A lone phenylalanine sits among the leucines and valines of a helical site on archaeal GrpE, a nucleotide exchange factor, with charged residues along the margins. This is the target for a 70-residue minibinder. All structures and binding effects here are computed, and none has been tested by experiment.

Target sequence: MEKKEQTTQTQTEEKTQQEDQNIVEDYTKTLQRLQADFDNHIKRTKKEKEELEKYATAKLAVKLLNVADDFERTMKLLNETQDKKLTQGLEMVQKHLFKILEEEGIKQINAKGNKFDPFKHEIIDLRNGEKDDMVIEELQKGYTMHDKVLRTSKVIVSKKEEK

Starting binder: MSKKERKMIVKLIRKIIKRLEEFIEQLEEYMQMSDGFGGDDRDDEEVKDLREIVIPLRRFVLPMLEKLES

In silico complex, binder last:
């Protein structure tokens, strides 16, 4: 009687330990799945944040391009004067602005003297020239940001005369 | 330099200053909206660099041109 009771009690304790181990394994599996889901969520959220920041930075950067255009117009007028001190002062400020643009990954598109590229250039007018499809004048400078076109160059493209 | 050319240059410089100051304000607002923004040294440094463009325009270039008008 005592032997049977000990055997029964021992088997019950082994059953309870096995059930406890099964419960621990189930919780461990669930925690691992939740951790994987959480890690995937963090990875996705980080990627979405990075893309949003790129868009917001690009939208802000376009406003600085308007400032760059105003500087260029101002420098054109100023270069017709003989005020060397004022011209040099503004050139230094303009150079500082372009350094800030370059640090943001913003680079000027090479347009004048190159072949027309519809991904980088926008045709404003056609004029007679020696060759077809060459950029002969740049009316507004274009820029890239990290290899993406932020603003196309507005250009005049040559077309060969047929006489 | 003609008086007409000087007036146009003054207008353009004032426009540059206005656009830069508006951009700085928008950038500061953007930095405020991203919580923990005082911890992003790159954005703080960019605002400082942009202000360093505005200061010489306001303190030296614009007054020098306006003196020549008188």
């Amino acid at each position: 009687m005592e032997k049977k009771e000990q055997t029964t009690q021992t088997q019950t304790e082994e059953k309870t330990q096995q059930e406890d181990q099964n419960i621990v394994e189930d919780y461990t599996k669930t925690l691992q799945r939740l951790q994987a889901d959480f890690d995937n969520h963090i990875k996705r959220t980080k990627k979405e944040k990075e893309e949003l920041e790129k868009y917001a930075t690009a939208k802000l950067a376009v406003k600085l391009l308007n400032v760059a255009d105003d500087f260029e117009r101002t420098m054109k007028l100023l270069n017709e004067t003989q005020d060397k001190k004022l011209t040099q002062g503004l050139e230094m400020v303009q150079k500082h602005l372009f350094k800030i643009l370059e640090e943001e990954g913003i680079k000027q598109i090479n347009a004048k003297g190159n072949k027309f590229d519809p991904f980088k250039h926008e045709i404003i007018d056609l004029r007679n020239g020696e060759k077809d499809d060459m950029v002969i004048e740049e009316l507004q400078k274009g820029y890239t940001m990290h290899d993406k076109v932020l603003r196309t160059s507005k250009v005049i493209v040559s077309k060969k005369e047929e006489k | 330099m003609s008086k007409k050319e000087r007036k146009m240059i003054v207008k353009l410089i004032r426009k540059i200053i206005k656009r830069l100051e508006e951009f700085i304000e928008q950038l500061e607002e953007y930095m405020q909206m991203s919580d923990g923004f005082g911890g992003d040294d790159r954005d703080d440094e960019e605002v400082k660099d942009l202000r360093e463009i505005v200061i010489p325009l306001r303190r030296f270039v614009l007054p020098m041109l306006e003196k020549l008008e008188s």

The binder lays two helices against the site. The first runs past target Leu77, Asp70 and Leu60, and the second past target Ile100, Val93 and Leu86. That phenylalanine, Phe71, touches both. Each candidate makes replacements in the best design so far, initially the starting binder, and is compared with it. Only a candidate that improves on it is carried forward.

## Candidate 1

What follows from replacing binder Ile16 with Met, Asp43 with His and Met64 with Ile?

Result: Binding is predicted to weaken. Met16 keeps the contacts with target Asp70 and Phe71 and reaches Thr74, but binder Lys15 leaves Asp70. The shorter Ile64 loses target Leu86, and position 43 has no steady contact either way. Lost packing may outweigh the gain.

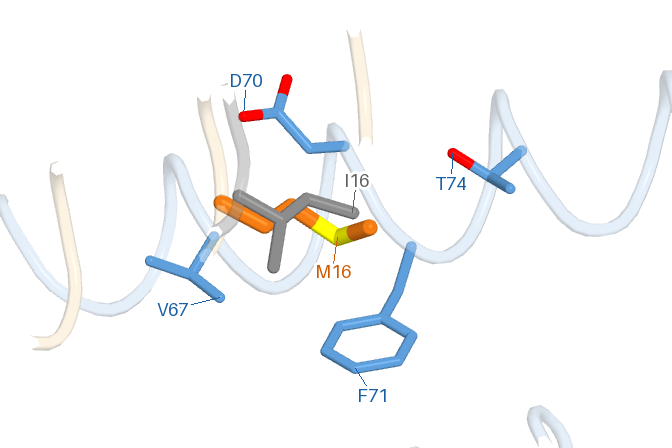
Ile16 to Met beside target Asp70, Phe71 and Thr74, with old side chains gray, new ones orange and target residues blue in all close-ups. The close-ups each come from a single predicted structure, whose polar contacts are dashed; only those that persist from model to model count as bonds in the text.

## Candidate 2

How does the binder fare with Arg19 to Ile, Phe60 to Glu and Met64 to Ile?

Result: It is predicted to bind far worse, and no reliable pose emerges. Isoleucine cannot reproduce the salt bridge from Arg19 to target Asp70, a plausible cause. Met64 had rested on target Leu86, while Phe60 had no steady partner.

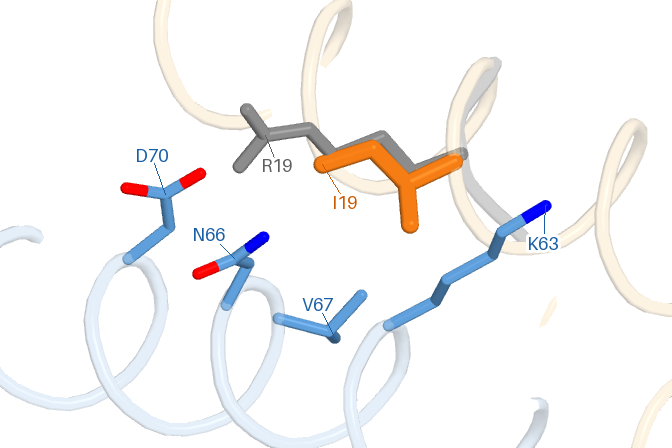
Arg19 to Ile near target Asn66, Val67 and Asp70.

## Candidate 3

What about Met1 to Tyr, Met8 to Trp and Asp49 to Ile?

Result: The modelled interface deteriorates sharply, leaving the binder's placement uncertain. The original residues touched target Thr81, Leu77 and Ile100, respectively. Removing Asp49 should ease repulsion from target Glu103, but the new aromatic rings may be hard to accommodate.

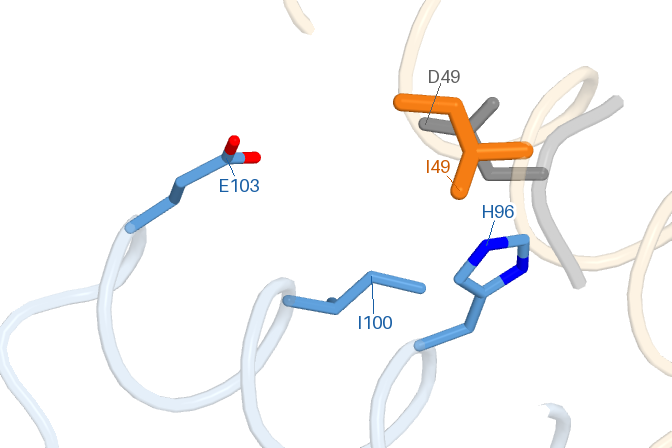
Asp49 to Ile near target His96, Ile100 and Glu103.

## Candidate 4

What is the effect of Lys3 to Pro, Ile16 to Met and Arg19 to Ile?

Result: The set is predicted to be strongly deleterious. Ile19 trades the salt bridge with target Asp70 for packing on Lys63 and Val67, and Met16 also reaches Val67. Binder Lys15 takes over the bridge, apparently without making up the loss, while binder Gln26 and Tyr30 lose packing. Pro3 makes no steady contact, though proline can disturb a helix.

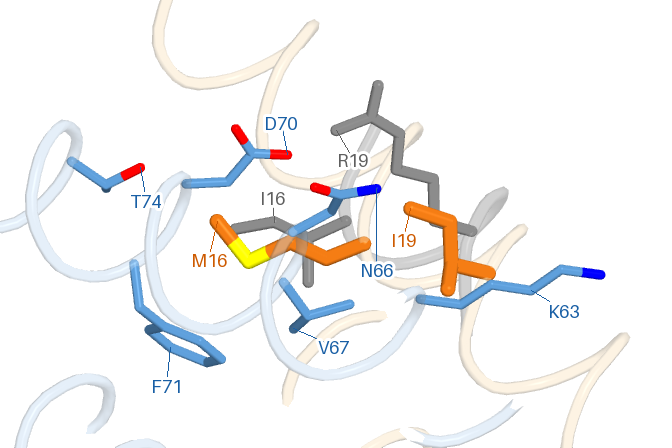
Ile16 to Met and Arg19 to Ile around target Val67, Asp70 and Phe71.

## Candidate 5

Where do Lys3 to Arg, Leu57 to Ala and Val61 to Leu lead?

Result: Predicted binding is much weaker, and the pose shifts. Leu57 lay against target Phe71 and Val93, whereas alanine only grazes Val93. Leu61 moves from target Leu90 to Phe71, perhaps an inadequate substitute for the missing bulk. Position 3 stays off the interface.

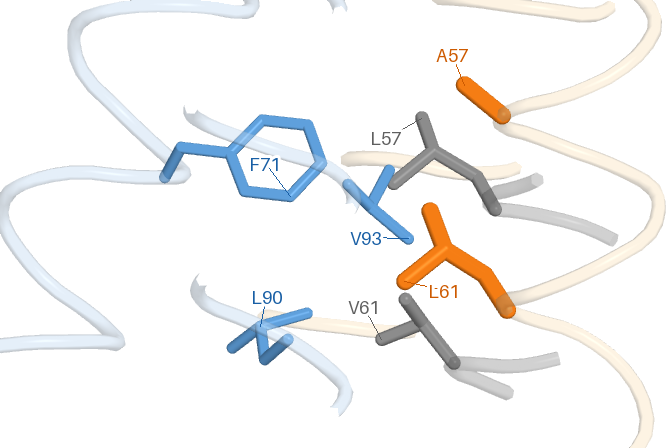
Leu57 to Ala and Val61 to Leu near target Phe71, Leu90 and Val93, with the old binder overlaid on the new pose.

## Candidate 6

What happens with Leu20 to Lys, Gln26 to Glu and Ile53 to Met?

Result: The candidate is predicted to bind far worse and has no dependable pose. Leu20 covered target Val67, a nonpolar spot where a charge is probably costly. Gln26's hydrogen bond to target Lys63 and Ile53's packing between Val93 and Ile100 are also at stake.

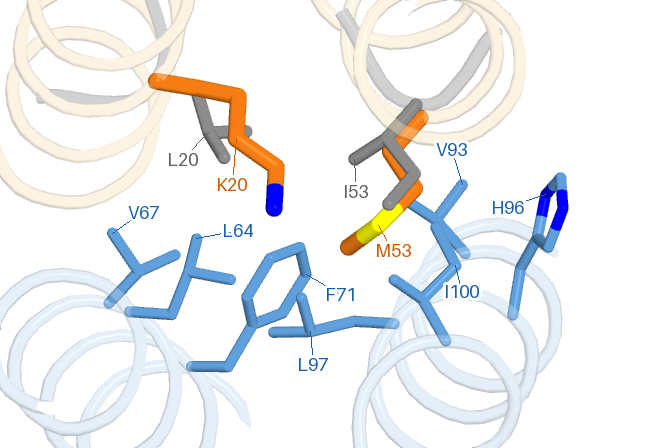
Leu20 to Lys and Ile53 to Met near target Val67, Phe71 and Leu97, overlaid on the earlier pose.

## Candidate 7

How do Arg42 to Glu, Val47 to Ala and Ile53 to Lys play out?

Result: They are predicted to weaken binding greatly, with no trustworthy pose. Arg42 formed a salt bridge with target Glu104, which glutamate would instead repel. Val47 had no steady target contact, and Ile53 lay on the patch around target Leu97. Their separate effects are unresolved.

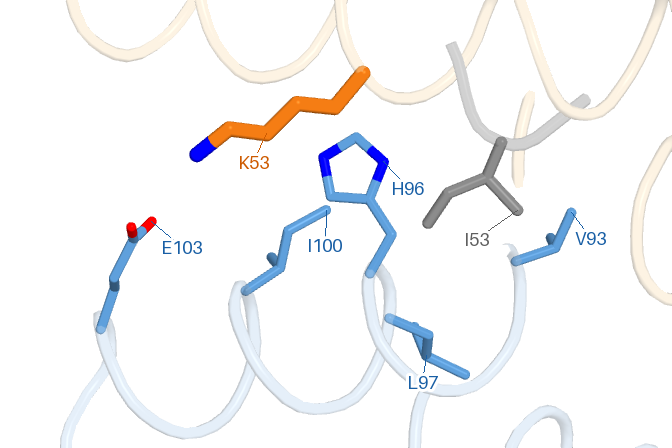
Ile53 to Lys near target Leu97, Ile100 and Glu103, overlaid on the earlier pose.

## Candidate 8

What comes of Lys15 to Arg, Phe23 to Val and Asp35 to Ile?

Result: The candidate is predicted to bind better and becomes the best design so far. Arg15 forms a salt bridge with target Asp70, where lysine only packed, though it remains near the like-charged Arg73. The smaller Val23 keeps target Leu64 and meets Lys63, ceding Leu60 to binder Gln26 and Leu27. Ile35 has no steady contact, and binder Met64 loosens from target Leu86. Both charge pairing and a closer fit may contribute.

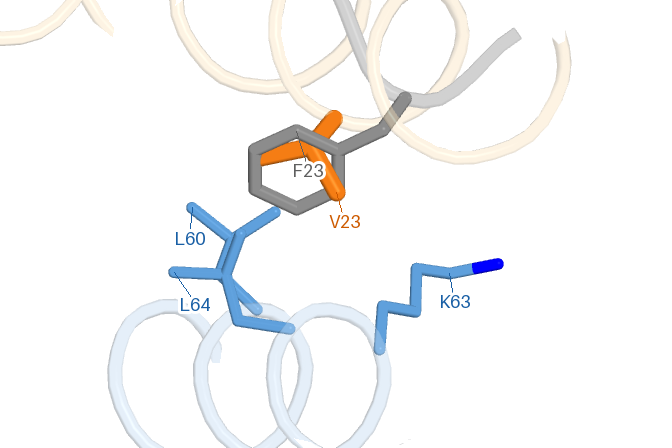
Phe23 to Val beside target Leu60, Lys63 and Leu64.

## Candidate 9

What do Met33 to Trp, Asp43 to His and Met64 to Ile do?

Result: Together they are predicted to be neutral. Trp33 finds target Leu52, and binder Arg42 gains a salt bridge with target Glu53. His43 makes no steady contact, and Ile64 gives up only a faint one with target Leu86. These peripheral changes seem to matter little overall.

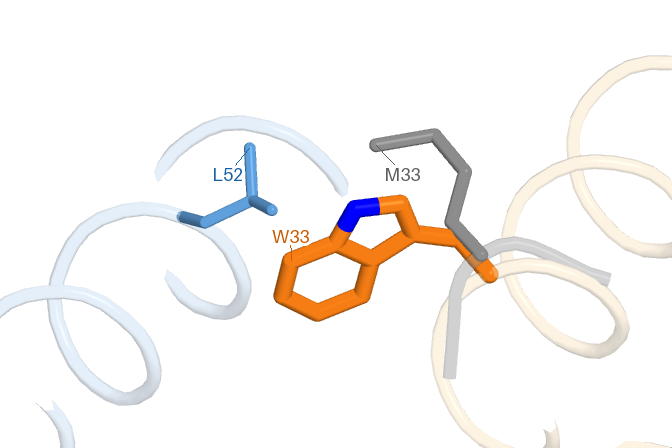
Met33 to Trp beside target Leu52.

## Candidate 10

And if Ile16 to Met accompanies Met33 to Trp and Asp43 to His?

Result: Predicted binding is about unchanged. Met16 adds target Thr74 to its existing partners, while Trp33 and His43 merely brush target Leu52 and Thr57. Binder Tyr30 loses target Ala56, and binder Ile53 loses Phe71, so gains and losses may cancel.

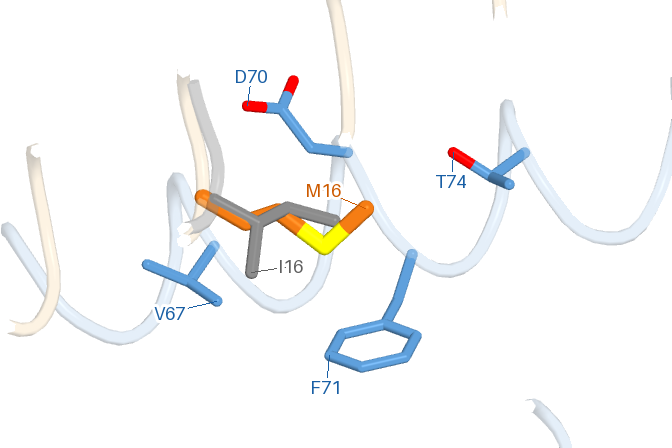
Ile16 to Met beside target Val67, Phe71 and Thr74.

## Candidate 11

How does the design respond to Asp49 to Ser, Val61 to Leu and Met64 to Leu?

Result: The modelled interface deteriorates greatly. Ser49 escapes repulsion from target Glu103 but loses Ile100. Leu61 leaves target Leu86 and Leu90 to Leu64 and turns to Phe71, which binder Ile53 no longer touches. The larger residue at 61 may disturb the helix's seating, but the contacts do not explain so large a drop.

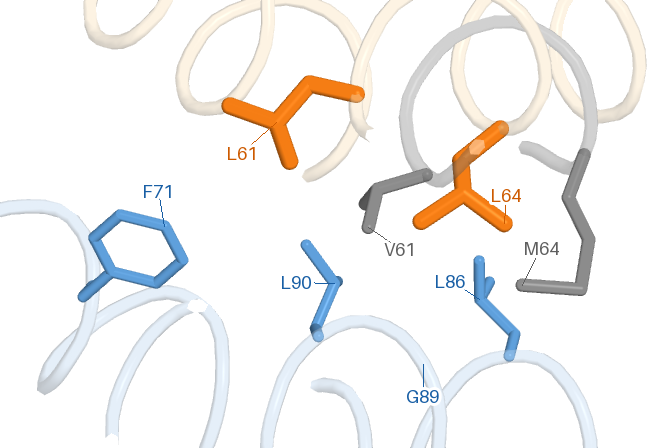
Val61 to Leu and Met64 to Leu near target Phe71, Leu86 and Leu90, with the old binder overlaid on the new pose.

## Candidate 12

What is the outcome of Leu20 to Lys, Leu57 to Ala and Leu65 to Met?

Result: Binding is predicted to be far weaker, and the pose is unresolved. These leucines covered target Val67, Phe71 with Val93, and Leu86, respectively. Methionine stays nonpolar, but lysine adds charge and alanine removes bulk, probably undermining both helices' packing.

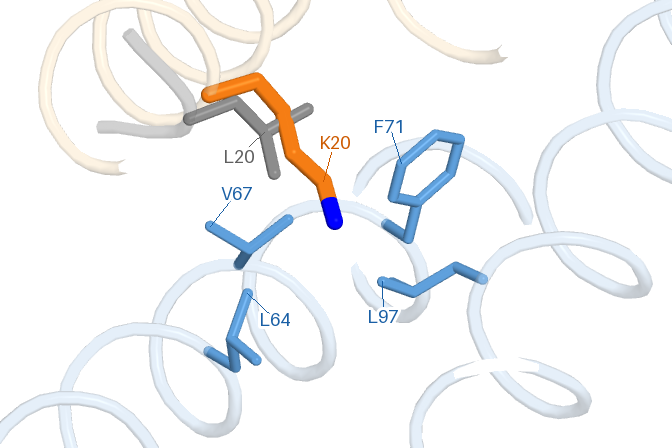
Leu20 to Lys near target Leu64, Val67 and Phe71, overlaid on the earlier pose.

## Candidate 13

What changes with Arg15 to Ser, Val23 to Ser and Leu50 to Gln?

Result: This combination is predicted to be highly deleterious, yielding no credible pose. Serine cannot keep Arg15's salt bridge to target Asp70. Polar side chains at 23 and 50 are also likely to be poorer partners for target Leu64 and Ile100.

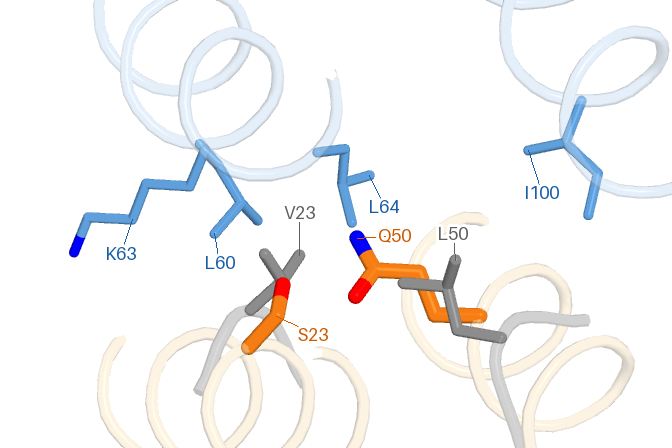
Val23 to Ser and Leu50 to Gln near target Lys63, Leu64 and Ile100.

## Candidate 14

How do Met1 to Arg, Gln26 to Tyr and Ile53 to Trp affect the binder?

Result: It is predicted to bind much worse, with its position left in doubt. Met1 touched target Thr81, and Gln26 touched Leu60. Ile53 nestled among target Phe71, Val93, His96, Leu97 and Ile100, where tryptophan may be too large.

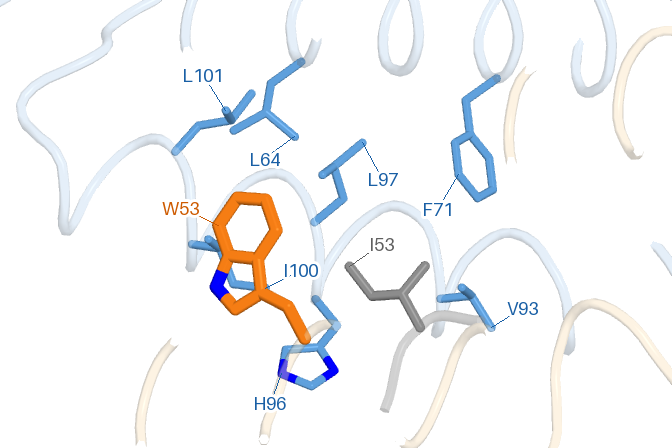
Ile53 to Trp among target Phe71, Val93, Leu97 and Ile100, overlaid on the earlier pose.

## Candidate 15

What follows from Ile9 to Trp, Arg15 to Tyr and Met64 to Ile?

Result: Predicted binding falls steeply, and no reliable pose forms. Tryptophan may crowd target Leu77 and Leu78, where Ile9 fitted, and tyrosine lacks the charge to pair with target Asp70. Ile64 is a less likely cause, having appeared in a neutral candidate.

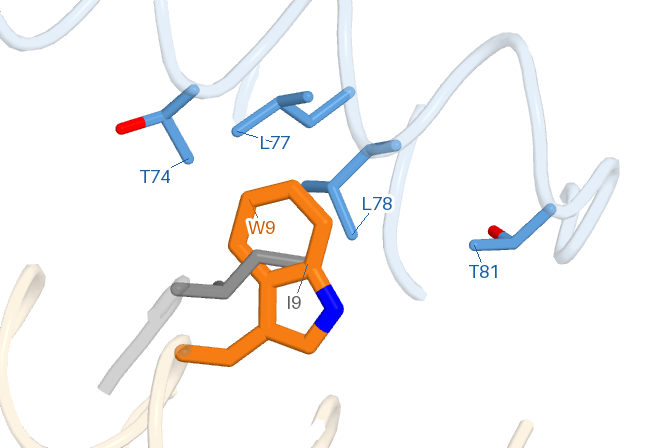
Ile9 to Trp near target Thr74, Leu77 and Leu78.

## Candidate 16

What about Ile9 to Trp with Ile53 to Lys and Leu57 to Val?

Result: The set is predicted to weaken binding severely, and the pose is uncertain. Besides possible crowding at target Leu77 and Leu78, it alters both residues through which the second helix met target Phe71. Shortening Leu57 while making position 53 charged may leave that nonpolar surface poorly covered.

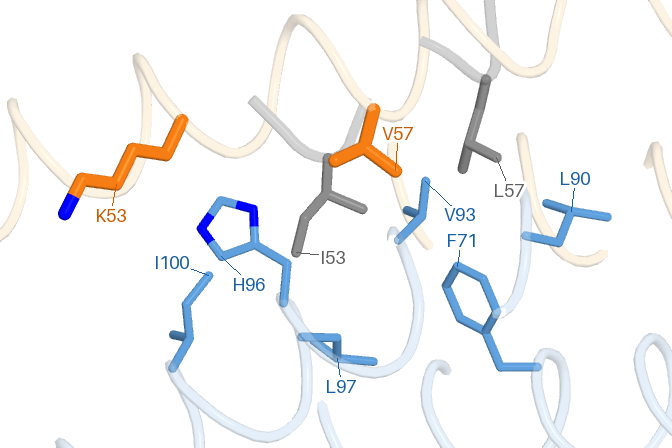
Ile53 to Lys and Leu57 to Val near target Phe71, Val93 and Leu97, overlaid on the earlier pose.

## Candidate 17

Where do Met8 to Gln, Gln26 to Gly and Ile53 to Lys take the design?

Result: They are predicted to strengthen binding, making this the best design so far. Lys53 keeps target Ile100 and forms a salt bridge with Glu103, while binder Asp49 moves clear of that like charge. Binder Leu57 now covers target His96, Leu97 and Ile100, formerly partners of Ile53, and binder Ile13 gains Leu90. Gln8 and Gly26 only skim target Leu77 and Leu60.

Lys53 also appeared in two candidates predicted to bind far worse, so its value seems to depend on context. Here Arg42 and Leu57 are both retained, but no replacement can be credited alone.

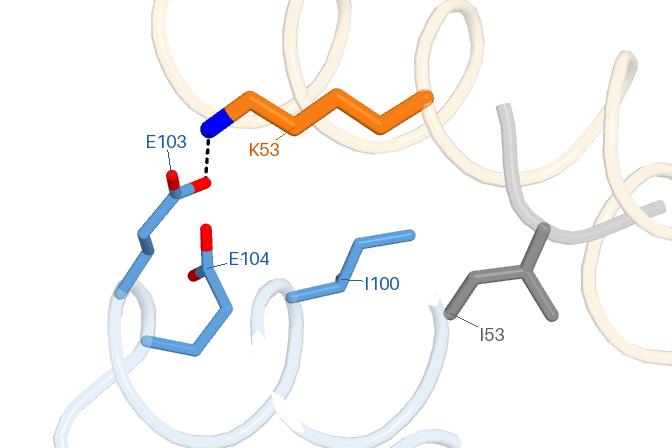
Ile53 to Lys near target Ile100, Glu103 and Glu104, with the old binder overlaid on the new pose.

## Candidate 18

What is the effect of Ile16 to Met, Met33 to Trp and Gly39 to Met?

Result: The candidate is predicted to bind worse. Met16 again reaches target Thr74, while binder Arg15 loses its packing on Asp70, echoing candidate 1. Trp33 has no steady partner, and Met39, like glycine, just grazes target Lys49. Methionine there may also restrict the binder's loop.

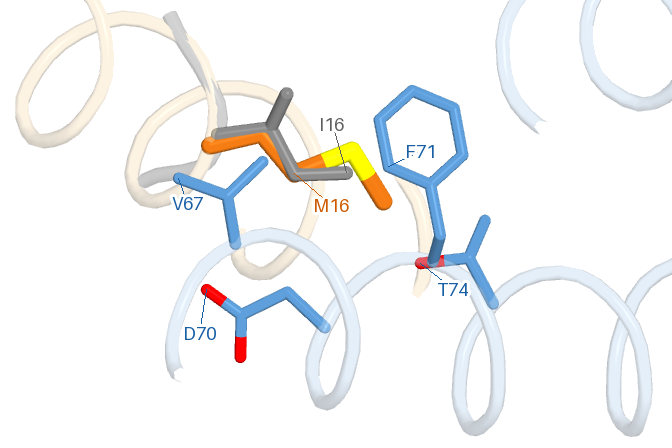
Ile16 to Met beside target Asp70, Phe71 and Thr74.

## Candidate 19

How does the binder fare with Arg19 to Phe, Glu22 to Ser and Leu57 to Val?

Result: The modelled interface deteriorates sharply, with no dependable pose. Phenylalanine cannot replace the salt bridge from Arg19 to target Asp70, and valine probably cannot span Leu57's patch from target Val93 to Ile100. Glu22 had only a glancing contact with target Lys63.

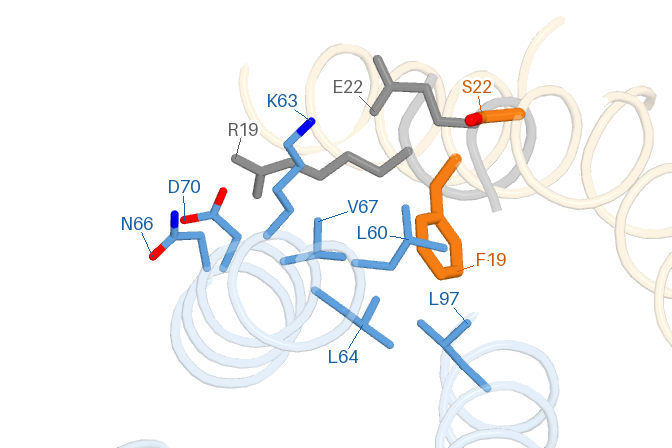
Arg19 to Phe and Glu22 to Ser near target Lys63, Asn66 and Asp70.

## What the target wants

The best design overall is candidate 17, predicted to bind far better than the start, with a confidently modelled interface. It carries Met8 to Gln, Lys15 to Arg, Phe23 to Val, Gln26 to Gly, Asp35 to Ile and Ile53 to Lys.

Final binder: MSKKERKQIVKLIRRIIKRLEEVIEGLEEYMQMSIGFGGDDRDDEEVKDLREKVIPLRRFVLPMLEKLES

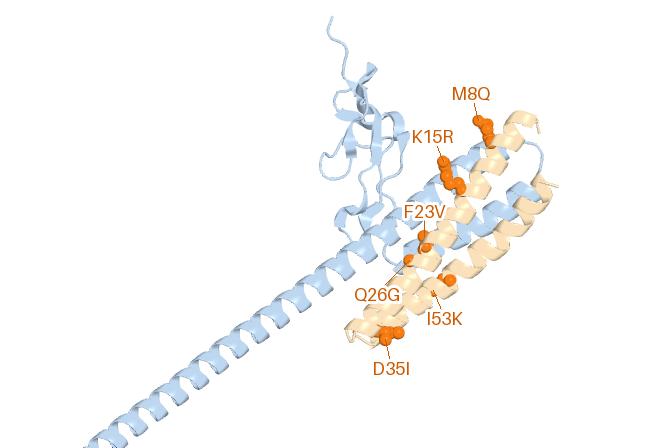
The final complex, with the target pale blue, the binder pale orange and side chains that differ from the start as orange spheres.

The predictions favor moderately sized aliphatic side chains along the target's nonpolar stripe. On the binder's first helix, Ile9 meets target Leu77 and Leu78, Ile16 meets Phe71, Leu20 meets Val67 and Val23 meets Leu64. On the second, Leu57 covers the target from Val93 to Ile100, while Val61 and Met64 rest on Leu90.

At the acidic margins, the predictions favor positive charge: binder Arg15 and Arg19 against target Asp70, and Lys53 against Glu103, with Leu57 and Arg42 retained.

Since replacements came in groups, the cautions are inferences. The predictions argue against uncharged residues at binder positions 15 and 19, lysine at 20, smaller residues at 57, leucine at 61 and tryptophan at 9 or 53. Extra reach from Met16 or Trp33 brings no predicted benefit in any combination tried.